Scientist: The target is a rhodanese domain-containing protein, with this sequence: MKKILLLGAVCCMLSADVKTVNISPDEIKKYDQIIDIRTPSEWQETGVIAGAKTITFNPNDKSAFLEELSKAVDIKKPIALVCRSGRRSTAAAAAIDSSDLKIINLDGGMSSLIEQGYKTTPYKK

The starting minibinder is: QKLTEKDRDIIEQIAIELGYEHLDPLMDIMKRIKKENPNLSQRELYEKTRAEWKKYLEEKAKQ

Backbone model:
């Protein structure tokens, strides 16, 4: 039985339902729950999307990120992640290993959104 | 010592590869490397910054 498990058996990883979409001023209007996962100095530098919540993603402390995320969102609704360019939000989406969450990865990030003319809201500490 | 957009792309790549608690120390490392070595190619900048970040993280882990 156990030896018959041929090594074709892949480790079954539970992952969030992730959709990657190109960020735009029109696209962000679709989401109630936008999480800016950048750092505080980045929020201060550029401002943020109006209504977004700010929760830094640290890949060395995923449990802290998930804990803060769970306090900030309604898990029944899509959760849109945004960073500077899309690299960190792609990594954050991959690090979420719960099939209960619907993740939207906003590719292009705040850099692309601002280049497209979006006027950010100042970040208040 | 403002980092360019390409510099920030390199920072993010290194951060994802090796991990980080905060990006500011990694950005500070790159700013110093650029100041000390003003004519590095992007590849050289990546390699030197990555090596120093790895050492930084190893030293942090010993504390």
């Amino acid at each position: 039985m156990k030896k018959i498990l041929l090594l074709g058996a892949v480790c079954c990883m539970l992952s969030a339902d992730v959709k990657t979409v190109n960020i735009s001023p029109d696209e962000i209007k679709k989401y109630d729950q936008i999480i800016d996962i950048r750092t505080p100095s980045e929020w201060q530098e550029t401002g943020v999307i109006a209504g977004a919540k700010t929760i830094t993603f640290n890949p060395n402390d995923k449990s802290a990120f998930l804990e803060e995320l769970s306090k900030a969102v309604d898990i029944k609704k899509p959760i849109a992640l945004v960073c500077r360019s899309g690299r960190r939000s792609t990594a954050a989406a991959a690090a979420i290993d719960s099939s209960d969450l619907k993740i939207i990865n906003l590719d292009g990030g705040m850099s692309s959104l601002i280049e497209q003319g979006y006027k950010t809201t100042p970040y208040k500490k | 010592q403002k980092l360019t957009e390409k510099d920030r792309d390199i920072i993010e790549q290194i951060a994802i590869e090796l991990g980080y608690e905060h990006l500011d120390p990694l950005m500070d490392i790159m700013k110093r490397i650029k100041k000390e070595n003003p004519n590095l190619s992007q590849r050289e900048l990546y390699e030197k910054t990555r090596a120093e970040w790895k050492k930084y993280l190893e030293e942090k882990a010993k504390q």

All structures and binding outcomes here come from computational prediction, not from measurement.

How does the binder mutation L23F fare?

Colleague: It is predicted to be helpful, and the mutant becomes the template for further changes. Position 23 lies in the loop between the binder's first two helices. Leucine rests against the target's T39, while phenylalanine keeps that contact and also reaches the target's R88. A flat aromatic ring can lie along an arginine side chain, which may explain the gain.

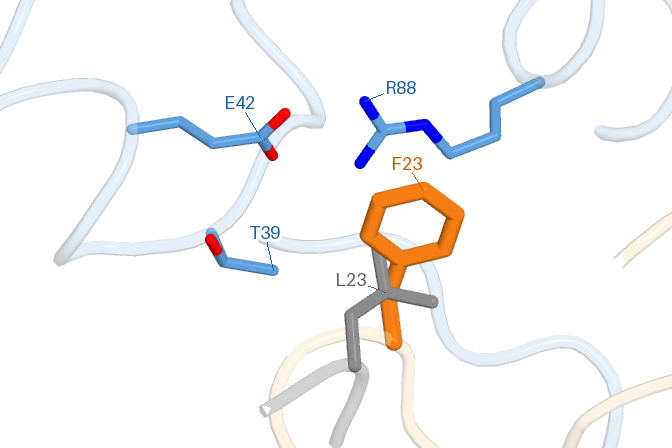
The binder's L23F, with the old side chain in gray, the new one in orange and target residues T39, E42 and R88 in blue. Each close-up shows one of several predicted models, with close polar atoms joined by dashes; only those that persist from model to model count as bonds in the text.

Scientist: With F23 in place, what does R8Q do in the binder's first helix?

Colleague: It underperforms the template in silico, so R8 stays. The arginine forms a salt bridge with the target's E45 and leans on the target's R84. Glutamine preserves the packing but has no charge to pair with E45. A new salt bridge between the binder's D9 and the target's R87 apparently does not make up the difference.

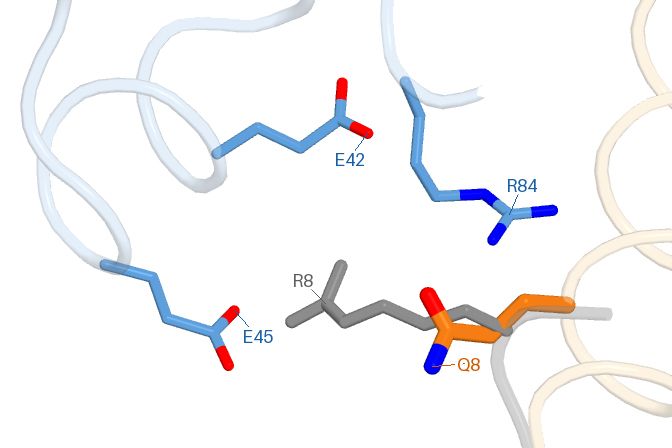
The binder's R8Q beside target residues E42, E45 and R84.

Scientist: And tryptophan at the same position, R8W?

Colleague: That is expected to hurt badly, and it is set aside. Where arginine engages the target's E45 and R84, this mutant has no reliable bound arrangement from which to read contacts. Losing the salt bridge while adding a bulky ring may be more than this template can accommodate.

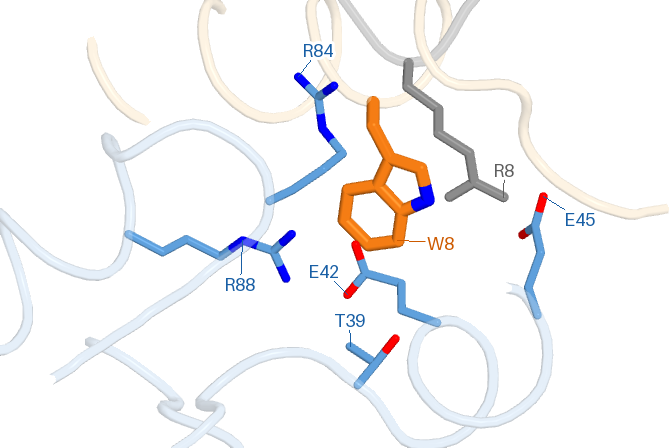
The binder's R8W with target residues T39, E42, E45, R84 and R88.

Scientist: What about E12Q, a turn further along that helix?

Colleague: It is predicted to destabilize the complex severely, so the template keeps E12. This glutamate forms salt bridges with the target's R84, R87 and R88, lies against R84 and R87, and hydrogen bonds to the target's S85. With glutamine, the binder cannot be placed with confidence. The side chains are nearly the same size, which suggests that negative charge is what this arginine cluster needs.

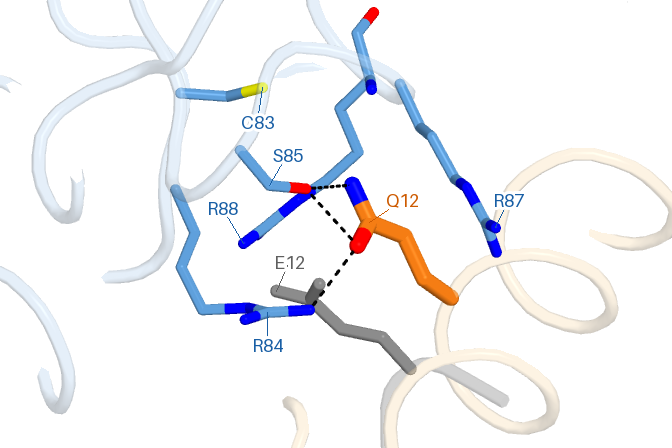
The binder's E12Q among target residues C83, R84, S85, R87 and R88.

Scientist: How does K31N, in the binder's second helix, compare?

Colleague: It is predicted to be harmful and is not kept. Neither lysine nor asparagine makes a lasting contact with the target, and the only addition elsewhere is the binder's Y20 settling against the target's T39. The contacts do not explain this result.

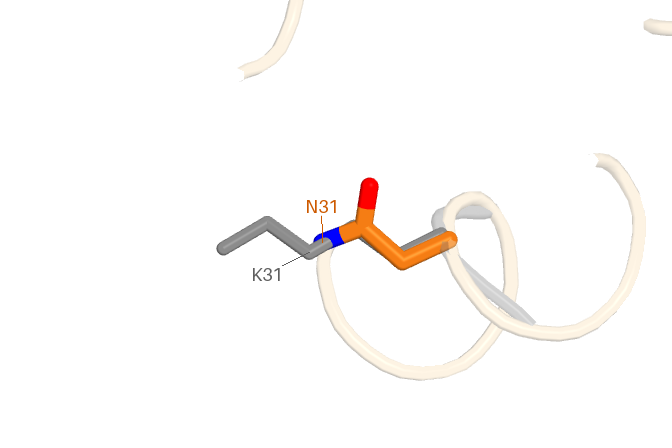
The binder's K31N, with the old binder overlaid on the new pose and no target residue near enough to draw.

Scientist: Suppose a helix mutation and a loop mutation come together, as E12D/E21W?

Colleague: The pair underperforms in silico, leaving the template as it is. Aspartate at 12 still pairs with the target's R84 and R88 and hydrogen bonds to S85, but it loses the R87 salt bridge and the packing that glutamate provides. In the binder's loop, E21 only grazes the target's N58, P59 and N60, whereas W21 rests on N60. The binder's R8 also gains a backbone hydrogen bond to the target's R84. The shorter acid is a plausible cause of the decline, though this mutant cannot separate the two mutations.

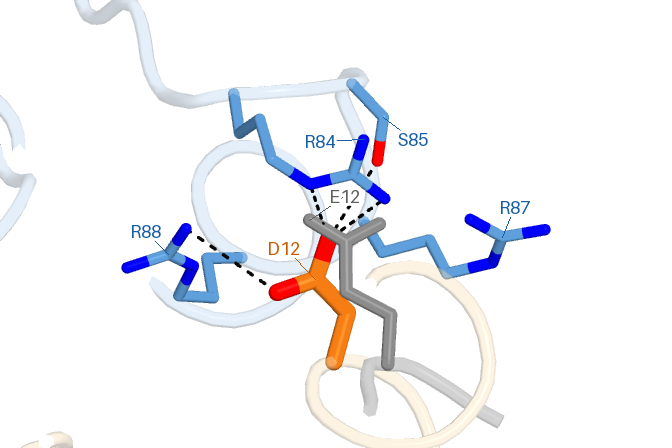
The binder's E12D with target residues R84, S85, R87 and R88.

Scientist: What happens with F23E in the loop?

Colleague: A large destabilization is predicted, and F23 remains. The ring sits against the target's T39 and R88, but with glutamate no dependable binding mode emerges. An acid might seem a natural partner for R88, yet leucine and phenylalanine both offer nonpolar packing here, and that appears to be what the site prefers.

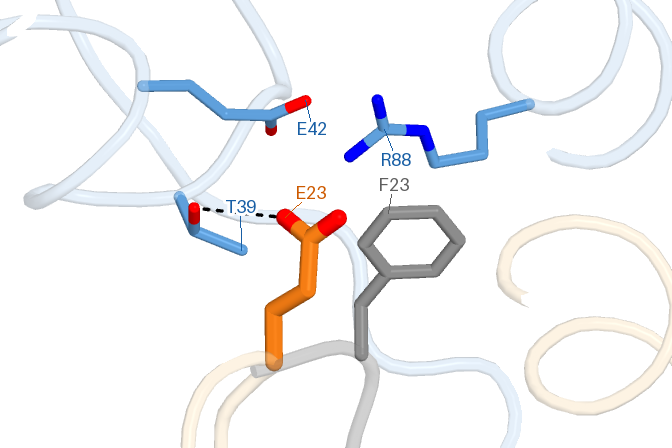
The binder's F23E near target residues T39, E42 and R88.

Scientist: And reversing the charge at binder position 8, with R8D?

Colleague: That is predicted to be very harmful, so it is dropped. The binder's placement becomes uncertain. Aspartate cannot replace arginine's salt bridge to the target's E45, and it would probably be repelled by that residue and the target's nearby E42.

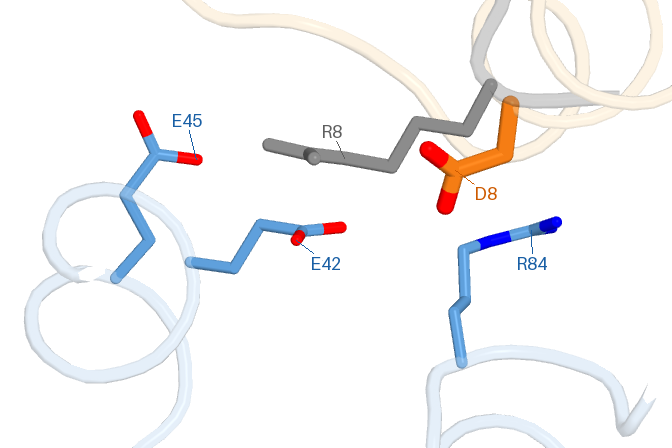
The binder's R8D, overlaid on the earlier design's pose, with target residues E42, E45 and R84.

Scientist: What does the combination R8W/E21W give?

Colleague: It outperforms the template by a wide margin in silico, and both tryptophans are carried forward alongside F23. W8 gives up the salt bridge to the target's E45 and lies against the target's E42 and R84. W21 replaces a glancing contact with packing across the target's F57, P59, R88 and A91, and its backbone hydrogen bonds to the target's N58.

The neighbors adjust too. The backbone of the binder's G19 hydrogen bonds to the target's N60, the binder's H22 meets the target's T56, and the binder's D24 hydrogen bonds to the backbone of the target's S41. Meanwhile, the binder's E12 and Y20 stop packing against the target's R84 and P59, respectively.

Scientist: Can either tryptophan take the credit?

Colleague: Not by itself. R8W alone is expected to hurt badly, so adding W21 makes the difference in that background. But W21 makes much less contact when paired with E12D, and it never appears as a lone mutation. The two rings may together favor a fit that seats the loop on a largely nonpolar patch.

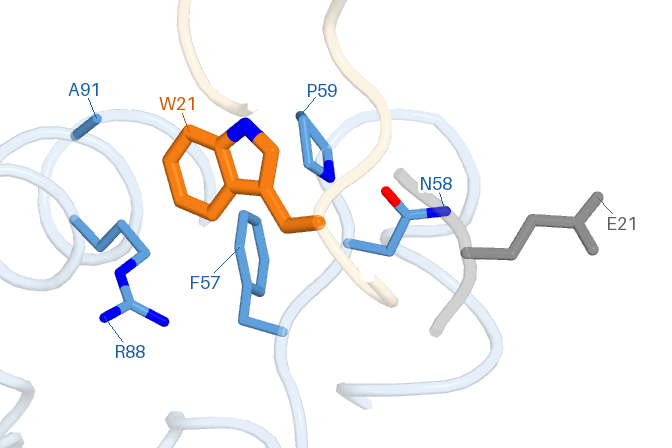
The binder's E21W, with the old binder overlaid on the new pose, among target residues F57, N58, P59, R88 and A91.

Scientist: On this template, how does E12D/Y20D do?

Colleague: It is expected to hurt a great deal, and neither mutation is kept. D12 holds on to the target's S85 and R88 but loses the salt bridge to R84. In the binder's loop, Y20 rests on the target's N58, while D20 merely brushes N58 and N60. The binder's W21 loses its backbone hydrogen bond to N58, and its H22 no longer packs against the target's T56 and N58. New hydrogen bonds, from the binder's E5 to the target's S111 and from H22 to N58, do not seem to compensate. Either mutation could be responsible.

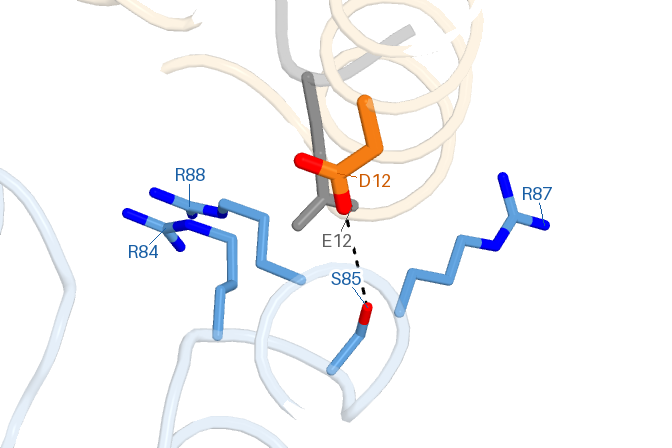
The E12D part of the binder's E12D/Y20D, with target residues R84, S85, R87 and R88.

Scientist: Then what about E12D alone?

Colleague: It is predicted to destabilize the complex greatly, so E12 stays. Glutamate links to the target's R84, S85 and R88, whereas the aspartate mutant has no trustworthy docked position. The charge is unchanged, so the reach of glutamate's extra methylene probably matters as well.

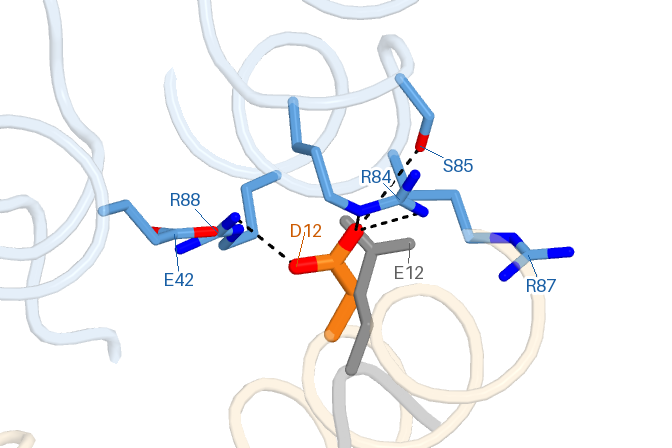
The binder's E12D with target residues E42, R84, S85, R87 and R88.

Scientist: And Y20D alone?

Colleague: This mutant also underperforms heavily in silico, and Y20 is retained. Packing against the target's N58 gives way to a hydrogen bond with the same residue, while the binder's E12 gains contact with the target's R87. A small charged group seems a poor substitute for the broad ring, which may also help shape the loop.

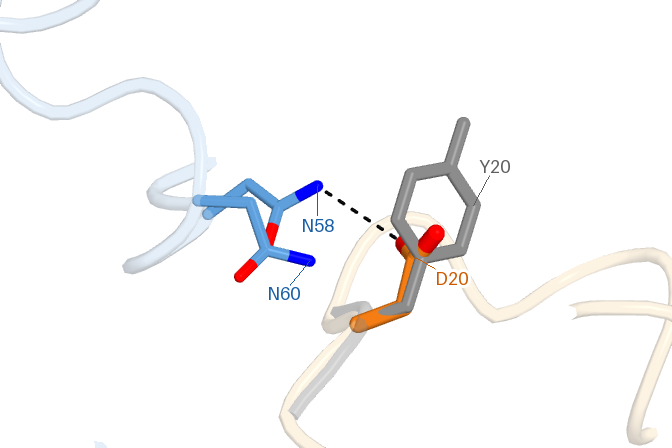
The binder's Y20D beside target residues N58 and N60.

Scientist: What does D24N do at the start of the second helix?

Colleague: The prediction is that it is very harmful, so D24 stays. The aspartate hydrogen bonds to the target's T39 and S41, including the S41 backbone, and nestles against that serine. With asparagine, the modelled complex is too uncertain to interpret. Swapping an acceptor oxygen for a donor amide group, and losing the charge, could disrupt that network.

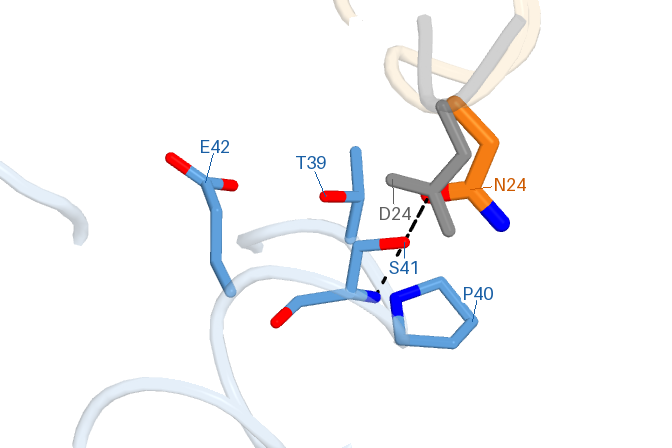
The binder's D24N with target residues T39, P40, S41 and E42.

Scientist: How about M27L, a turn along the same helix?

Colleague: It is expected to help, and L27 joins the template. Methionine lies against the target's S41, which leucine hardly reaches, while the binder's W8 gains packing with the target's E45. Leucine is less flexible and suits a helix, so it may let the binder settle more favorably, but its own contacts do not account for the gain.

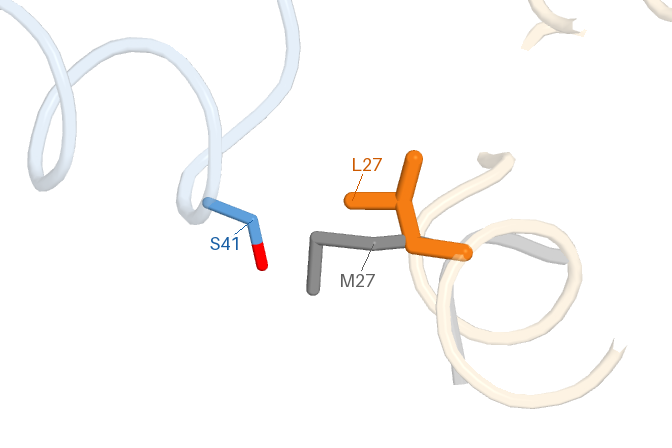
The binder's M27L next to target residue S41.

Scientist: What follows from W8V in the first helix?

Colleague: It is predicted to be strongly destabilizing, and the template keeps W8. The indole spans the target's E42, E45 and R84, but the valine mutant finds no well-defined place on the target. Valine is probably too short to cover that surface, and its branched shape is less suited to a helix.

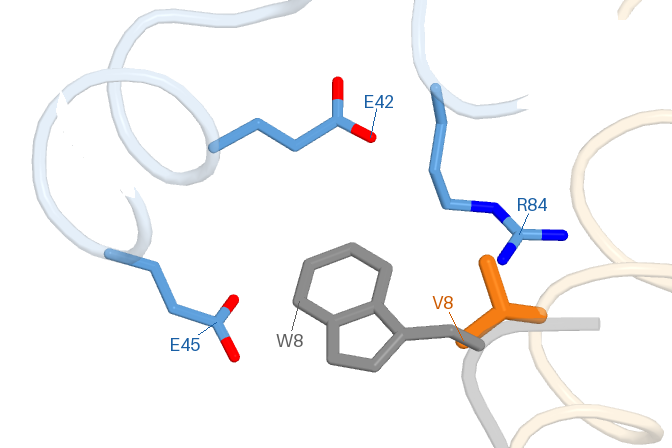
The binder's W8V with target residues E42, E45 and R84.

Scientist: And G19Y, in the loop?

Colleague: In silico it underperforms by a large margin, so G19 stays. The glycine backbone hydrogen bonds to the target's N60, and with tyrosine no convincing complex is predicted. Glycine allows backbone angles that other residues resist, so tyrosine may distort the turn or simply crowd it.

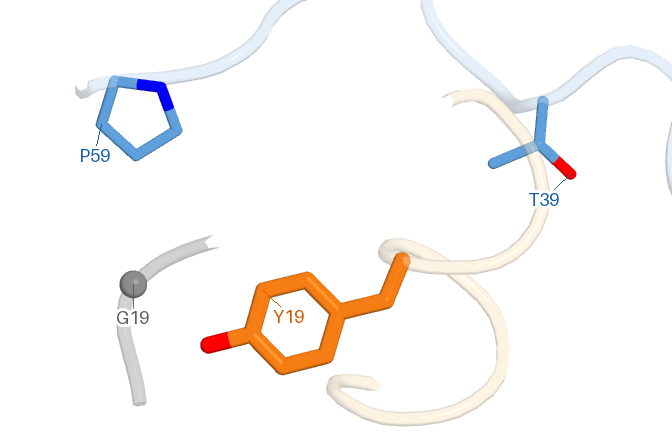
The binder's G19Y, overlaid on the earlier design's pose, with target residues T39 and P59.

Scientist: Which design ranks best overall?

Colleague: The one carrying R8W/E21W/L23F/M27L, which far outperforms the starting binder in silico. Its sequence is: QKLTEKDWDIIEQIAIELGYWHFDPLLDIMKRIKKENPNLSQRELYEKTRAEWKKYLEEKAKQ

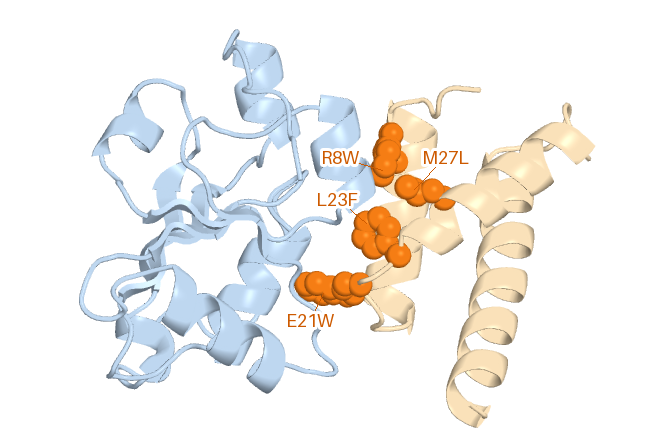
The whole final complex, with the target in pale blue, the binder in pale orange and the side chains that differ from the start as orange spheres.

Scientist: So what does this target want from a binder?

Colleague: The predictions favor an acidic first helix facing the target's arginines. Binder position 12 needs glutamate, apparently for both charge and length, to engage the target's R84, S85 and R88. The binder's E5, D9, Q13 and I16 also contact this region, though no mutant tests them.

They also favor aromatic packing: binder W8 against target E42, E45 and R84, together with binder W21 on target F57, P59, R88 and A91. The binder's F23 covers the target's T39, E42 and R88, and its Y20 rests on the target's N58. Around these, the preferred binder residues are glycine at 19, leucine at 27 and aspartate at 24, which hydrogen bonds to the target's T39 and S41.

The predictions argue against neutralizing the binder's E12 or D24, shortening E12, putting acids at 8, 20 or 23, adding bulk at 19, or replacing K31 with asparagine. Glutamine and valine are also disfavored at position 8, and tryptophan is favored there only alongside W21, so those two rings are best treated as a pair.